Tuning an antibody against a TusA family sulfurtransferase

The target is a sulfurtransferase TusA family protein from Bacillota, or possibly one domain of it: MSKKIDCLGDFCPIPLLKAEQEYKKIKNGEKFTIITDLSCATSNIRSAFKDEKCIIEDEEEMPGIWKITIKKL

The starting antibody Fv, with heavy (H:) and light (L:) chains each numbered sequentially, is: VH: QVQLVQSGAEVKKPGSSVKVSCKASGGSFGDDAISWVRQAPGQGLEWMGSIVPGFGVINYAQKFQGRVTITADESTSTAYMELSSLRSEDTAVYYCARNNRRAADHWGQGTLVTVSS VL: DIQMTQSPSSVSASVGDRVTITCRASQGINNHLNWYQQKPGKAPKLLIYAASSLQSGVPSRFSGSGSGTDFTLTISSLQPEDFATYYCQQSDENLTFGQGTKVEIK

All structures and binding effects here are computed, and however reasonable they look, none has been measured.

What happens with H:F55V? In the CDR-H2 loop, H:Phe55 packs against the target's Ile5 and Lys18 (target residues carry no prefix).

Prediction: The substitution is deleterious, and the model cannot place this candidate reliably. Valine may be too short to cover the surface that the ring spans.

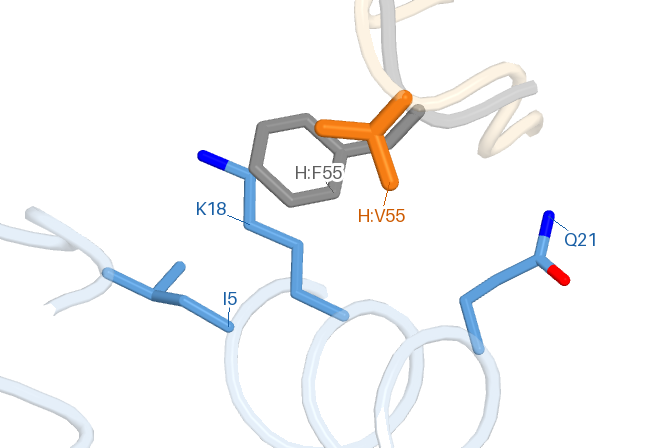
H:F55V is shown near Ile5, Lys18 and Gln21, with the old side chain gray, the new one orange and the target's residues blue. Here and below, any dashes link polar atoms that lie close in one sampled model; only those that persist from model to model count as bonds in the text.

How do L:S91M and L:E93M fare together? Both lie in CDR-L3, where L:Ser91 grazes Phe11 and L:Glu93 rests against Cys12.

Prediction: This pair is deleterious. No trustworthy pose emerges, and the effects of the two methionines cannot be separated.

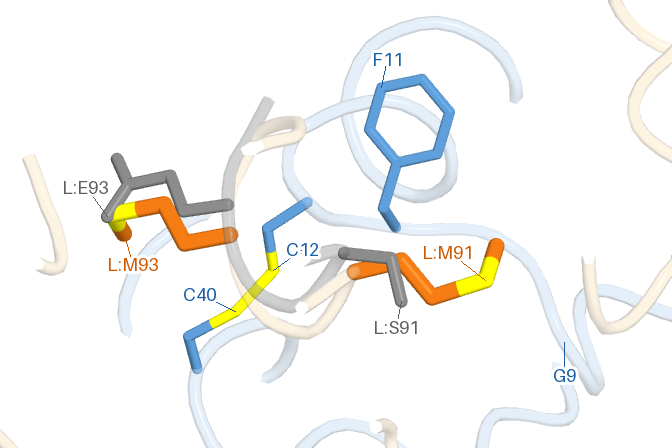
L:S91M and L:E93M are shown with Gly9, Phe11, Cys12 and Cys40.

What about H:R102Y with L:H32R? H:Arg102, in CDR-H3, lies along Gly9, Asp10 and Phe11, hydrogen-bonds to the backbone of Gly9 and Asp10, and forms a salt bridge with Asp37. L:His32, in CDR-L1, only brushes Leu38.

Prediction: The combination is beneficial and becomes the current lead. H:Tyr102 packs against Gly9 and hydrogen-bonds to Asp37. L:Arg32 contacts Gly9 and Leu38 and takes over both the salt bridge to Asp37 and the hydrogen bond to the Asp10 backbone. The positive charge in effect moves to the light chain, which may let both loops engage this acidic patch.

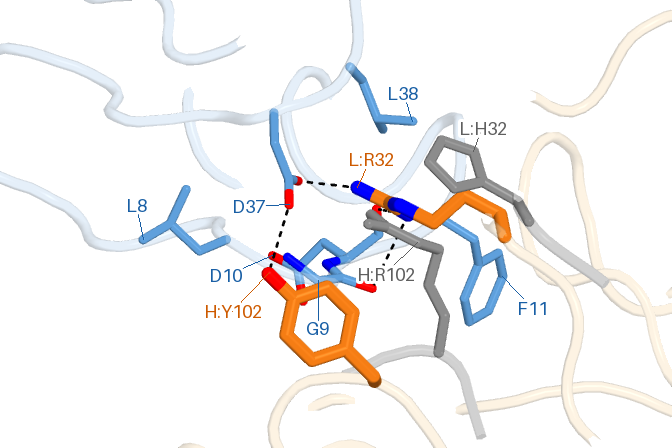
H:R102Y and L:H32R are shown with Leu8, Gly9, Asp10, Phe11, Asp37 and Leu38.

What does the reversion H:Y102R do? It replaces the tyrosine that contacts Gly9 and Asp37 while leaving L:Arg32 in place.

Prediction: Restoring arginine is deleterious. H:Arg102 forms a salt bridge with Asp37, but neither it nor L:Arg32 packs against Gly9, and H:Arg101 shifts from Leu8 toward Gly9 and the Asp10 backbone. Tyrosine thus contributes in this setting, perhaps because two arginines compete for one aspartate.

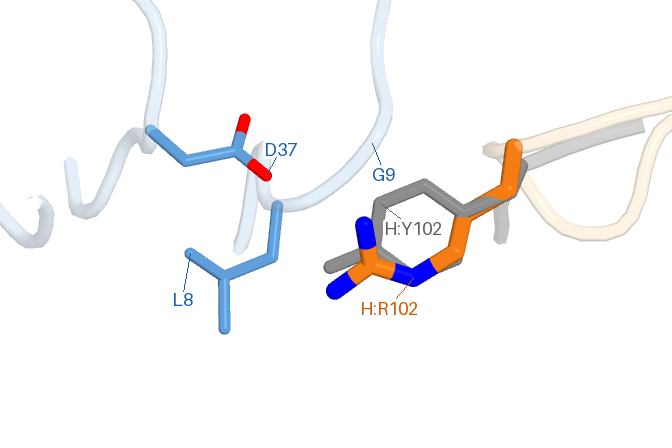
H:Y102R is shown with Leu8, Gly9 and Asp37.

How does H:F55Y compare? It adds a hydroxyl to the ring that lies against Ile5 and Lys18.

Prediction: The change is neutral, so the current lead keeps phenylalanine. Tyrosine touches the same residues, suggesting that the ring does the work.

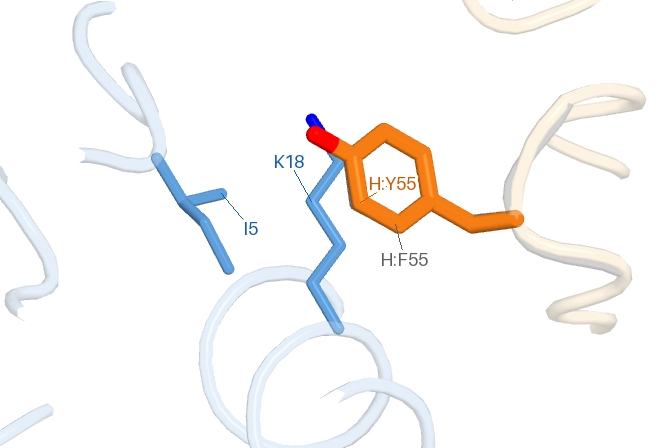
H:F55Y is shown with Ile5 and Lys18.

What is the effect of H:V57M? In the current lead, H:Val57 of CDR-H2 sits against Leu17 on a target helix.

Prediction: Methionine is strongly deleterious and leaves the binding pose uncertain. A compact, branched side chain may fit against the helix better than a long, flexible one.

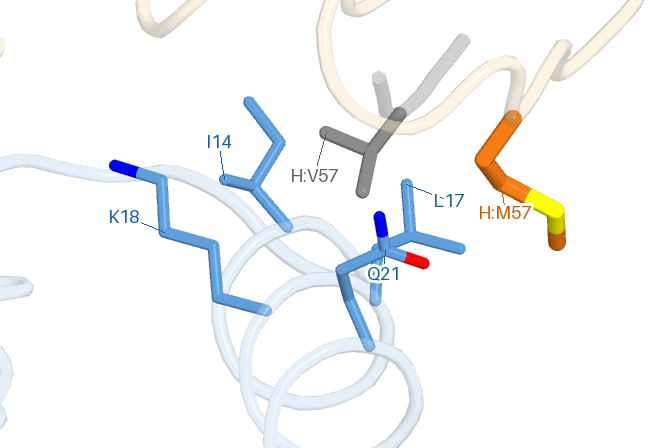
H:V57M is shown with Ile14, Leu17, Lys18 and Gln21.

What comes of pairing H:R101Y with L:S91L? H:Arg101, in CDR-H3, forms a salt bridge with Asp6 and packs against Leu8, while L:Ser91 lightly touches Phe11.

Prediction: Together they are strongly deleterious, with no dependable model of the complex. Tyrosine cannot supply the charge that pairs with Asp6, which is a plausible cause, but the leucine could also be responsible.

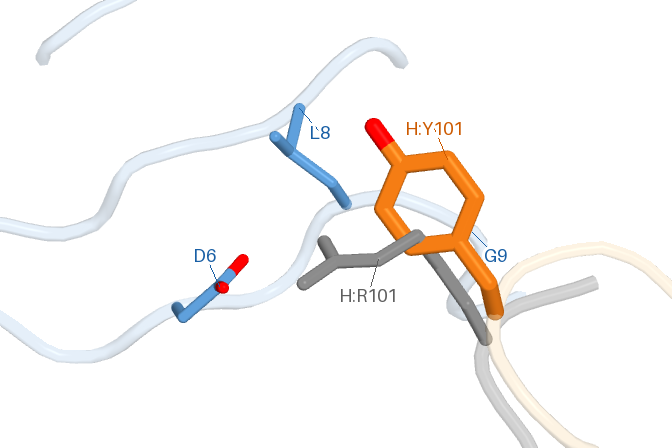
H:R101Y is shown with Asp6, Leu8 and Gly9.

How does the interface respond to H:V52R? H:Val52, in CDR-H2, packs against Lys18.

Prediction: The effect is strongly deleterious, and the candidate finds no convincing pose. Arginine probably crowds the site, and it would bring a positive charge close to the lysine.

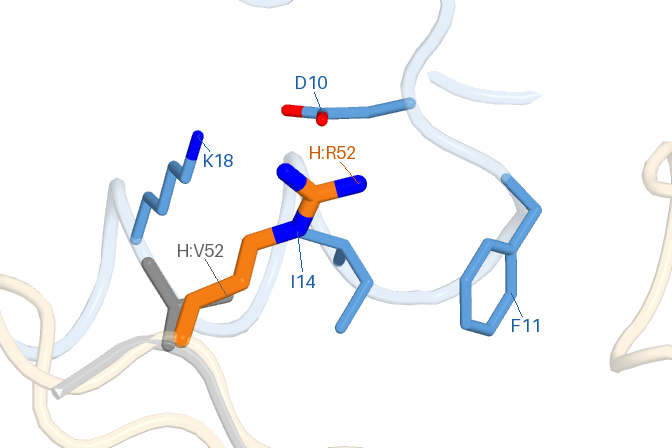
H:V52R is overlaid on the earlier design's pose, with Asp10, Phe11, Ile14 and Lys18.

What does L:S91F do alone? The serine it replaces makes only glancing contact with Phe11.

Prediction: Phenylalanine is beneficial, and this candidate is now the current lead. The ring only skims Gly9 and Phe11, while L:Arg32 gains a hydrogen bond to the Asp37 backbone and stops packing against Gly9. Direct contact explains little here, though the ring may help position the arginine.

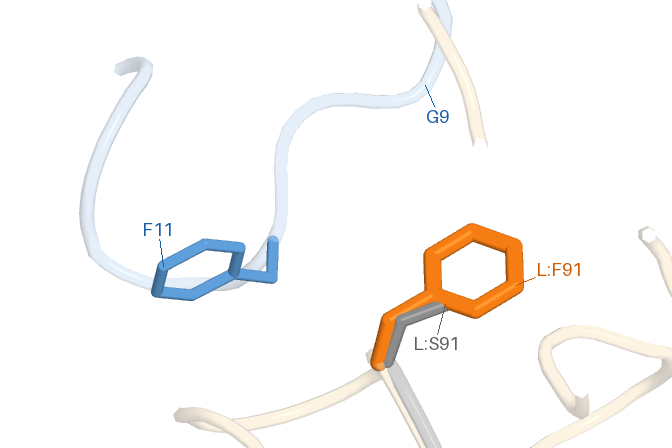
L:S91F is shown with Gly9 and Phe11.

What follows from L:D92L? L:Asp92, in CDR-L3, makes a backbone-to-backbone hydrogen bond with Cys12.

Prediction: Leucine is neutral and is not carried forward. The Cys12 bond survives, as a main-chain interaction can when the side chain changes, although L:Arg32 loses its bond to the Asp37 backbone.

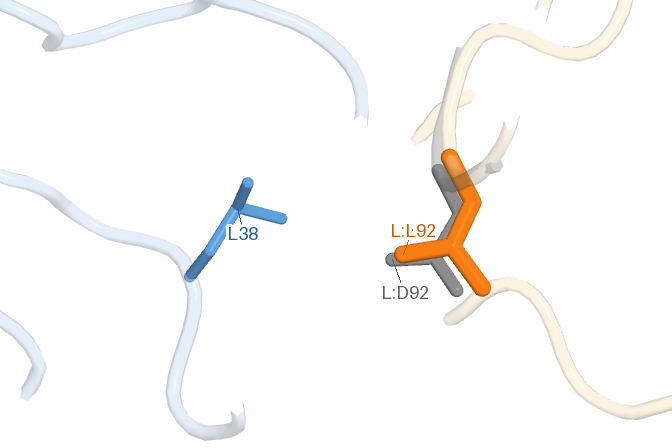
L:D92L is shown with Leu38.

How does H:S50R fare? H:Ser50, in CDR-H2, is just within reach of Phe11.

Prediction: This substitution is strongly deleterious. The arginine packs against Phe11, but the whole pose shifts. H:Trp47 loses Phe11, H:Val52 moves from Lys18 to Phe11, and H:Phe55 trades Ile5 for Ile14 and Leu17. There seems to be too little room for a large residue in the original arrangement.

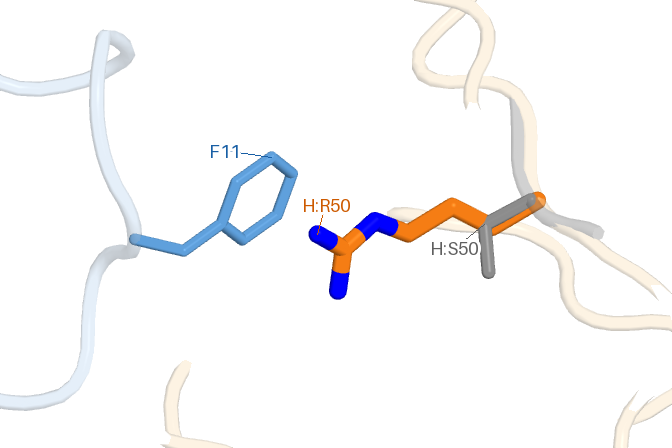
H:S50R is shown with Phe11, the old binder overlaid on the new pose.

What about H:A33I? H:Ala33, in CDR-H1, has no consistent contact with the target.

Prediction: Isoleucine proves beneficial and joins the current lead. It reaches Asp10 and Phe11, probably filling a gap beside the target loop that alanine's methyl group leaves open.

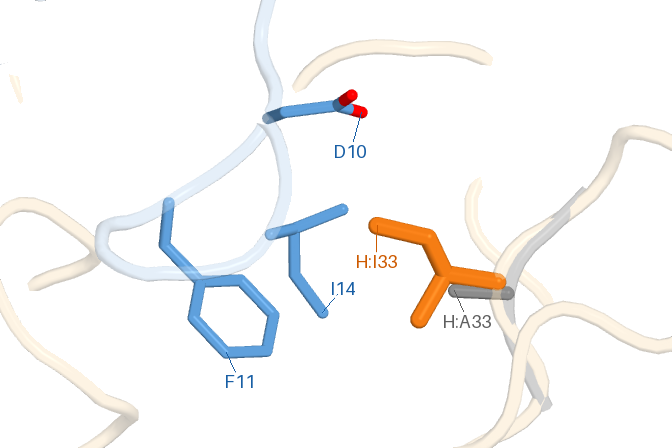
H:A33I is shown with Asp10, Phe11 and Ile14.

What does H:Y102R do with L:Phe91 and H:Ile33 present? The tyrosine still packs against Gly9 and hydrogen-bonds to Asp37.

Prediction: Here the reversion is strongly deleterious. H:Arg102 keeps the Gly9 contact and forms a salt bridge with Asp37, but L:Arg32 loses its hydrogen bond to the Asp10 backbone. In both backgrounds, then, arginine at H:102 appears to disturb L:Arg32.

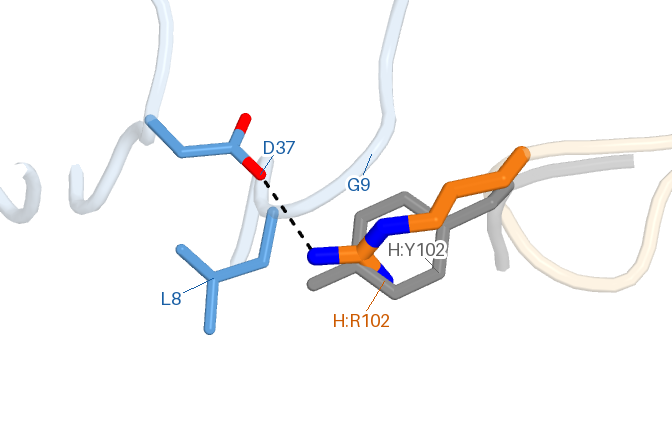
H:Y102R is shown with Leu8, Gly9 and Asp37.

And L:D92L in this background? L:Asp92 still bonds to Cys12 through the backbones of both.

Prediction: The result is again neutral, and aspartate stays. Leucine preserves the bond, which suggests that the main chain matters more than the side chain here.

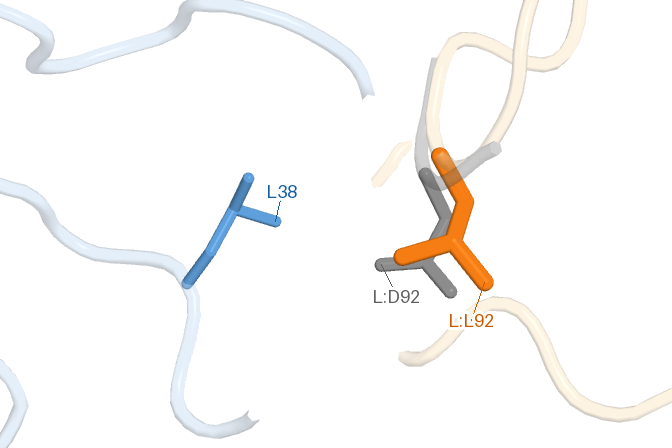
L:D92L is shown with Leu38.

What is the effect of L:L95F? L:Leu95, in CDR-L3, packs against Phe11.

Prediction: Phenylalanine is strongly deleterious, and the model no longer settles on a pose. Leucine probably fits closely already, leaving no space for a rigid ring.

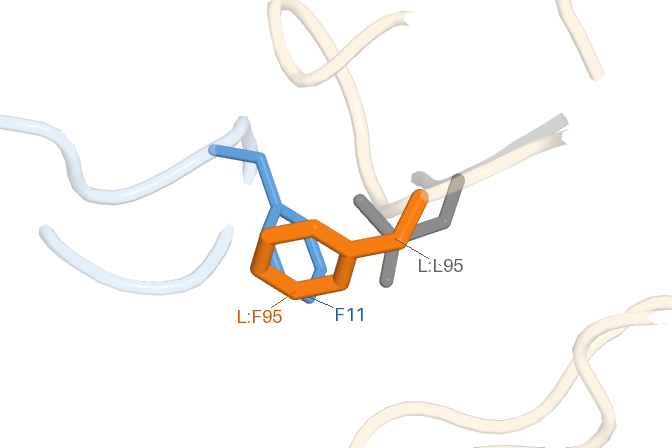
L:L95F is overlaid on the earlier design's pose, with Phe11.

How does H:S50Y perform? It puts an aromatic side chain in place of the serine that grazes Phe11.

Prediction: Like arginine, tyrosine is strongly deleterious, this time without a reliable pose. The two differ in chemistry but are both large, so size is the likely problem.

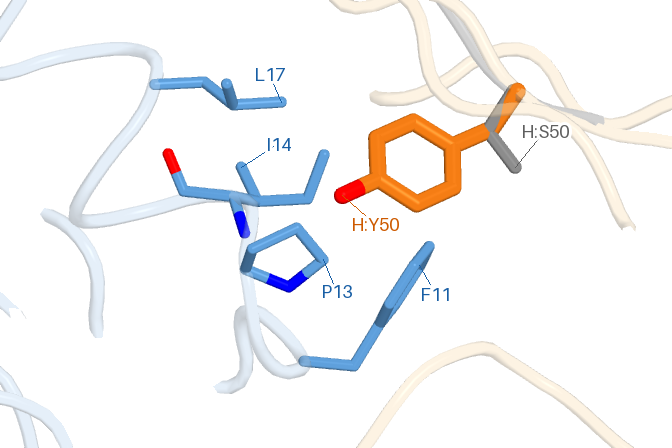
H:S50Y is overlaid on the earlier design's pose, with Phe11, Pro13, Ile14 and Leu17.

What happens with H:F55L? The phenylalanine continues to span Ile5 and Lys18.

Prediction: The substitution is strongly deleterious. Leucine keeps Lys18 but loses Ile5. Taken with the valine and tyrosine candidates, this suggests that the position needs the reach of an aromatic ring, and that hydrophobicity alone is not enough.

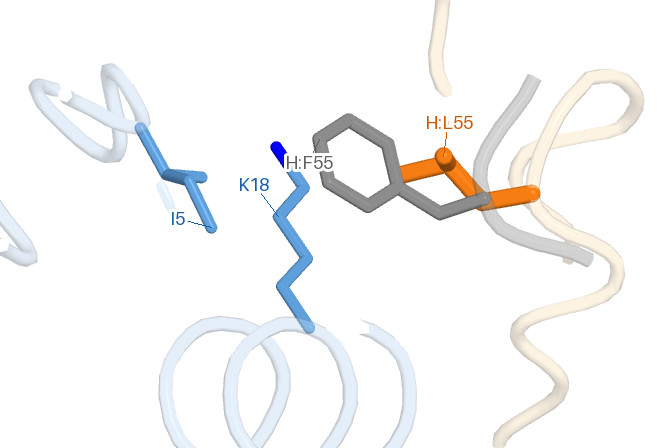
H:F55L is shown with Ile5 and Lys18.

What do H:V52F and L:L95R do together? H:Val52 rests against Lys18, and L:Leu95 against Phe11.

Prediction: The pair is strongly deleterious, and the complex cannot be modelled with confidence. Either substitution could be responsible, since each enlarges a position where a bigger residue has already fared poorly.

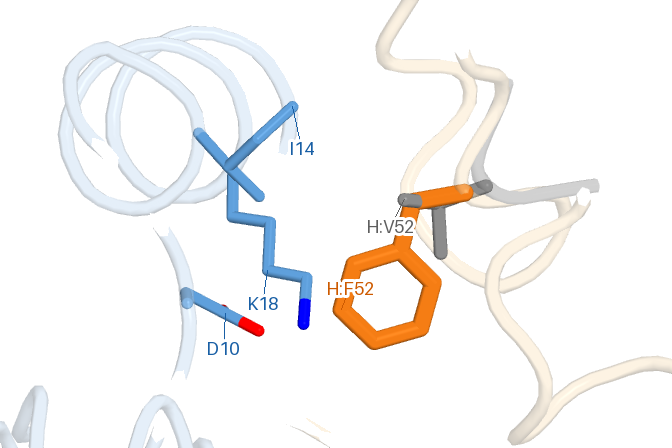
H:V52F is overlaid on the earlier design's pose, with Asp10, Ile14 and Lys18.

The best design overall carries H:A33I, H:R102Y, L:H32R and L:S91F. It is predicted to be far better than the starting antibody, with moderate confidence in its modelled interface. Its sequence is: VH: QVQLVQSGAEVKKPGSSVKVSCKASGGSFGDDIISWVRQAPGQGLEWMGSIVPGFGVINYAQKFQGRVTITADESTSTAYMELSSLRSEDTAVYYCARNNRYAADHWGQGTLVTVSS VL: DIQMTQSPSSVSASVGDRVTITCRASQGINNRLNWYQQKPGKAPKLLIYAASSLQSGVPSRFSGSGSGTDFTLTISSLQPEDFATYYCQQFDENLTFGQGTKVEIK

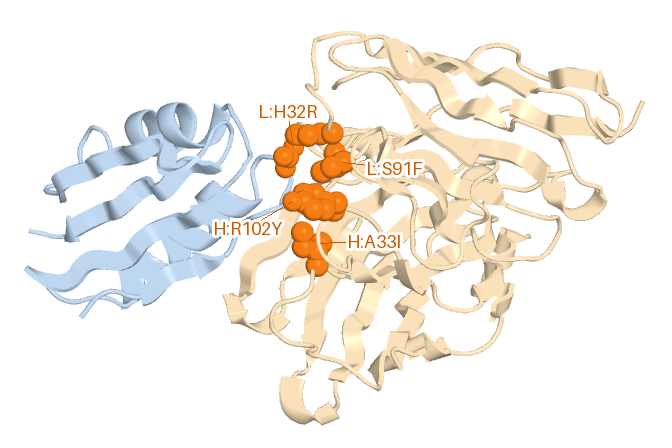
The final complex is shown with the target pale blue, the binder pale orange and the side chains that differ from the start as orange spheres.

The predictions favor a binder that closely surrounds the target loop from Leu8 to Pro13. H:Ile33, H:Trp47 and L:Leu95 give Phe11 hydrophobic neighbors, and H:Asn59 rests against Pro13. L:Asp92 and L:Asn94 hold Cys12 through backbone hydrogen bonds, with L:Glu93 packed alongside, and L:92 accepts leucine as readily as aspartate. Extra bulk is favored at H:33, as isoleucine, and at L:91, as phenylalanine, although the latter's benefit may be indirect.

For the acidic residues, the predictions favor one arginine at each site: H:Arg101 at Asp6 and L:Arg32 at Asp37, the latter supported by a tyrosine at H:102. Neither arginine is tested alone, so their case rests partly on the modelled contacts. Across Ile5, Leu17 and Lys18, the preferred arrangement is an aromatic ring at H:55 flanked by compact valines at H:52 and H:57.

The changes to avoid, by these predictions, are large side chains at H:50, enlargement of H:52, H:57 or L:95, a smaller aliphatic residue at H:55, and an arginine at H:102 alongside L:Arg32.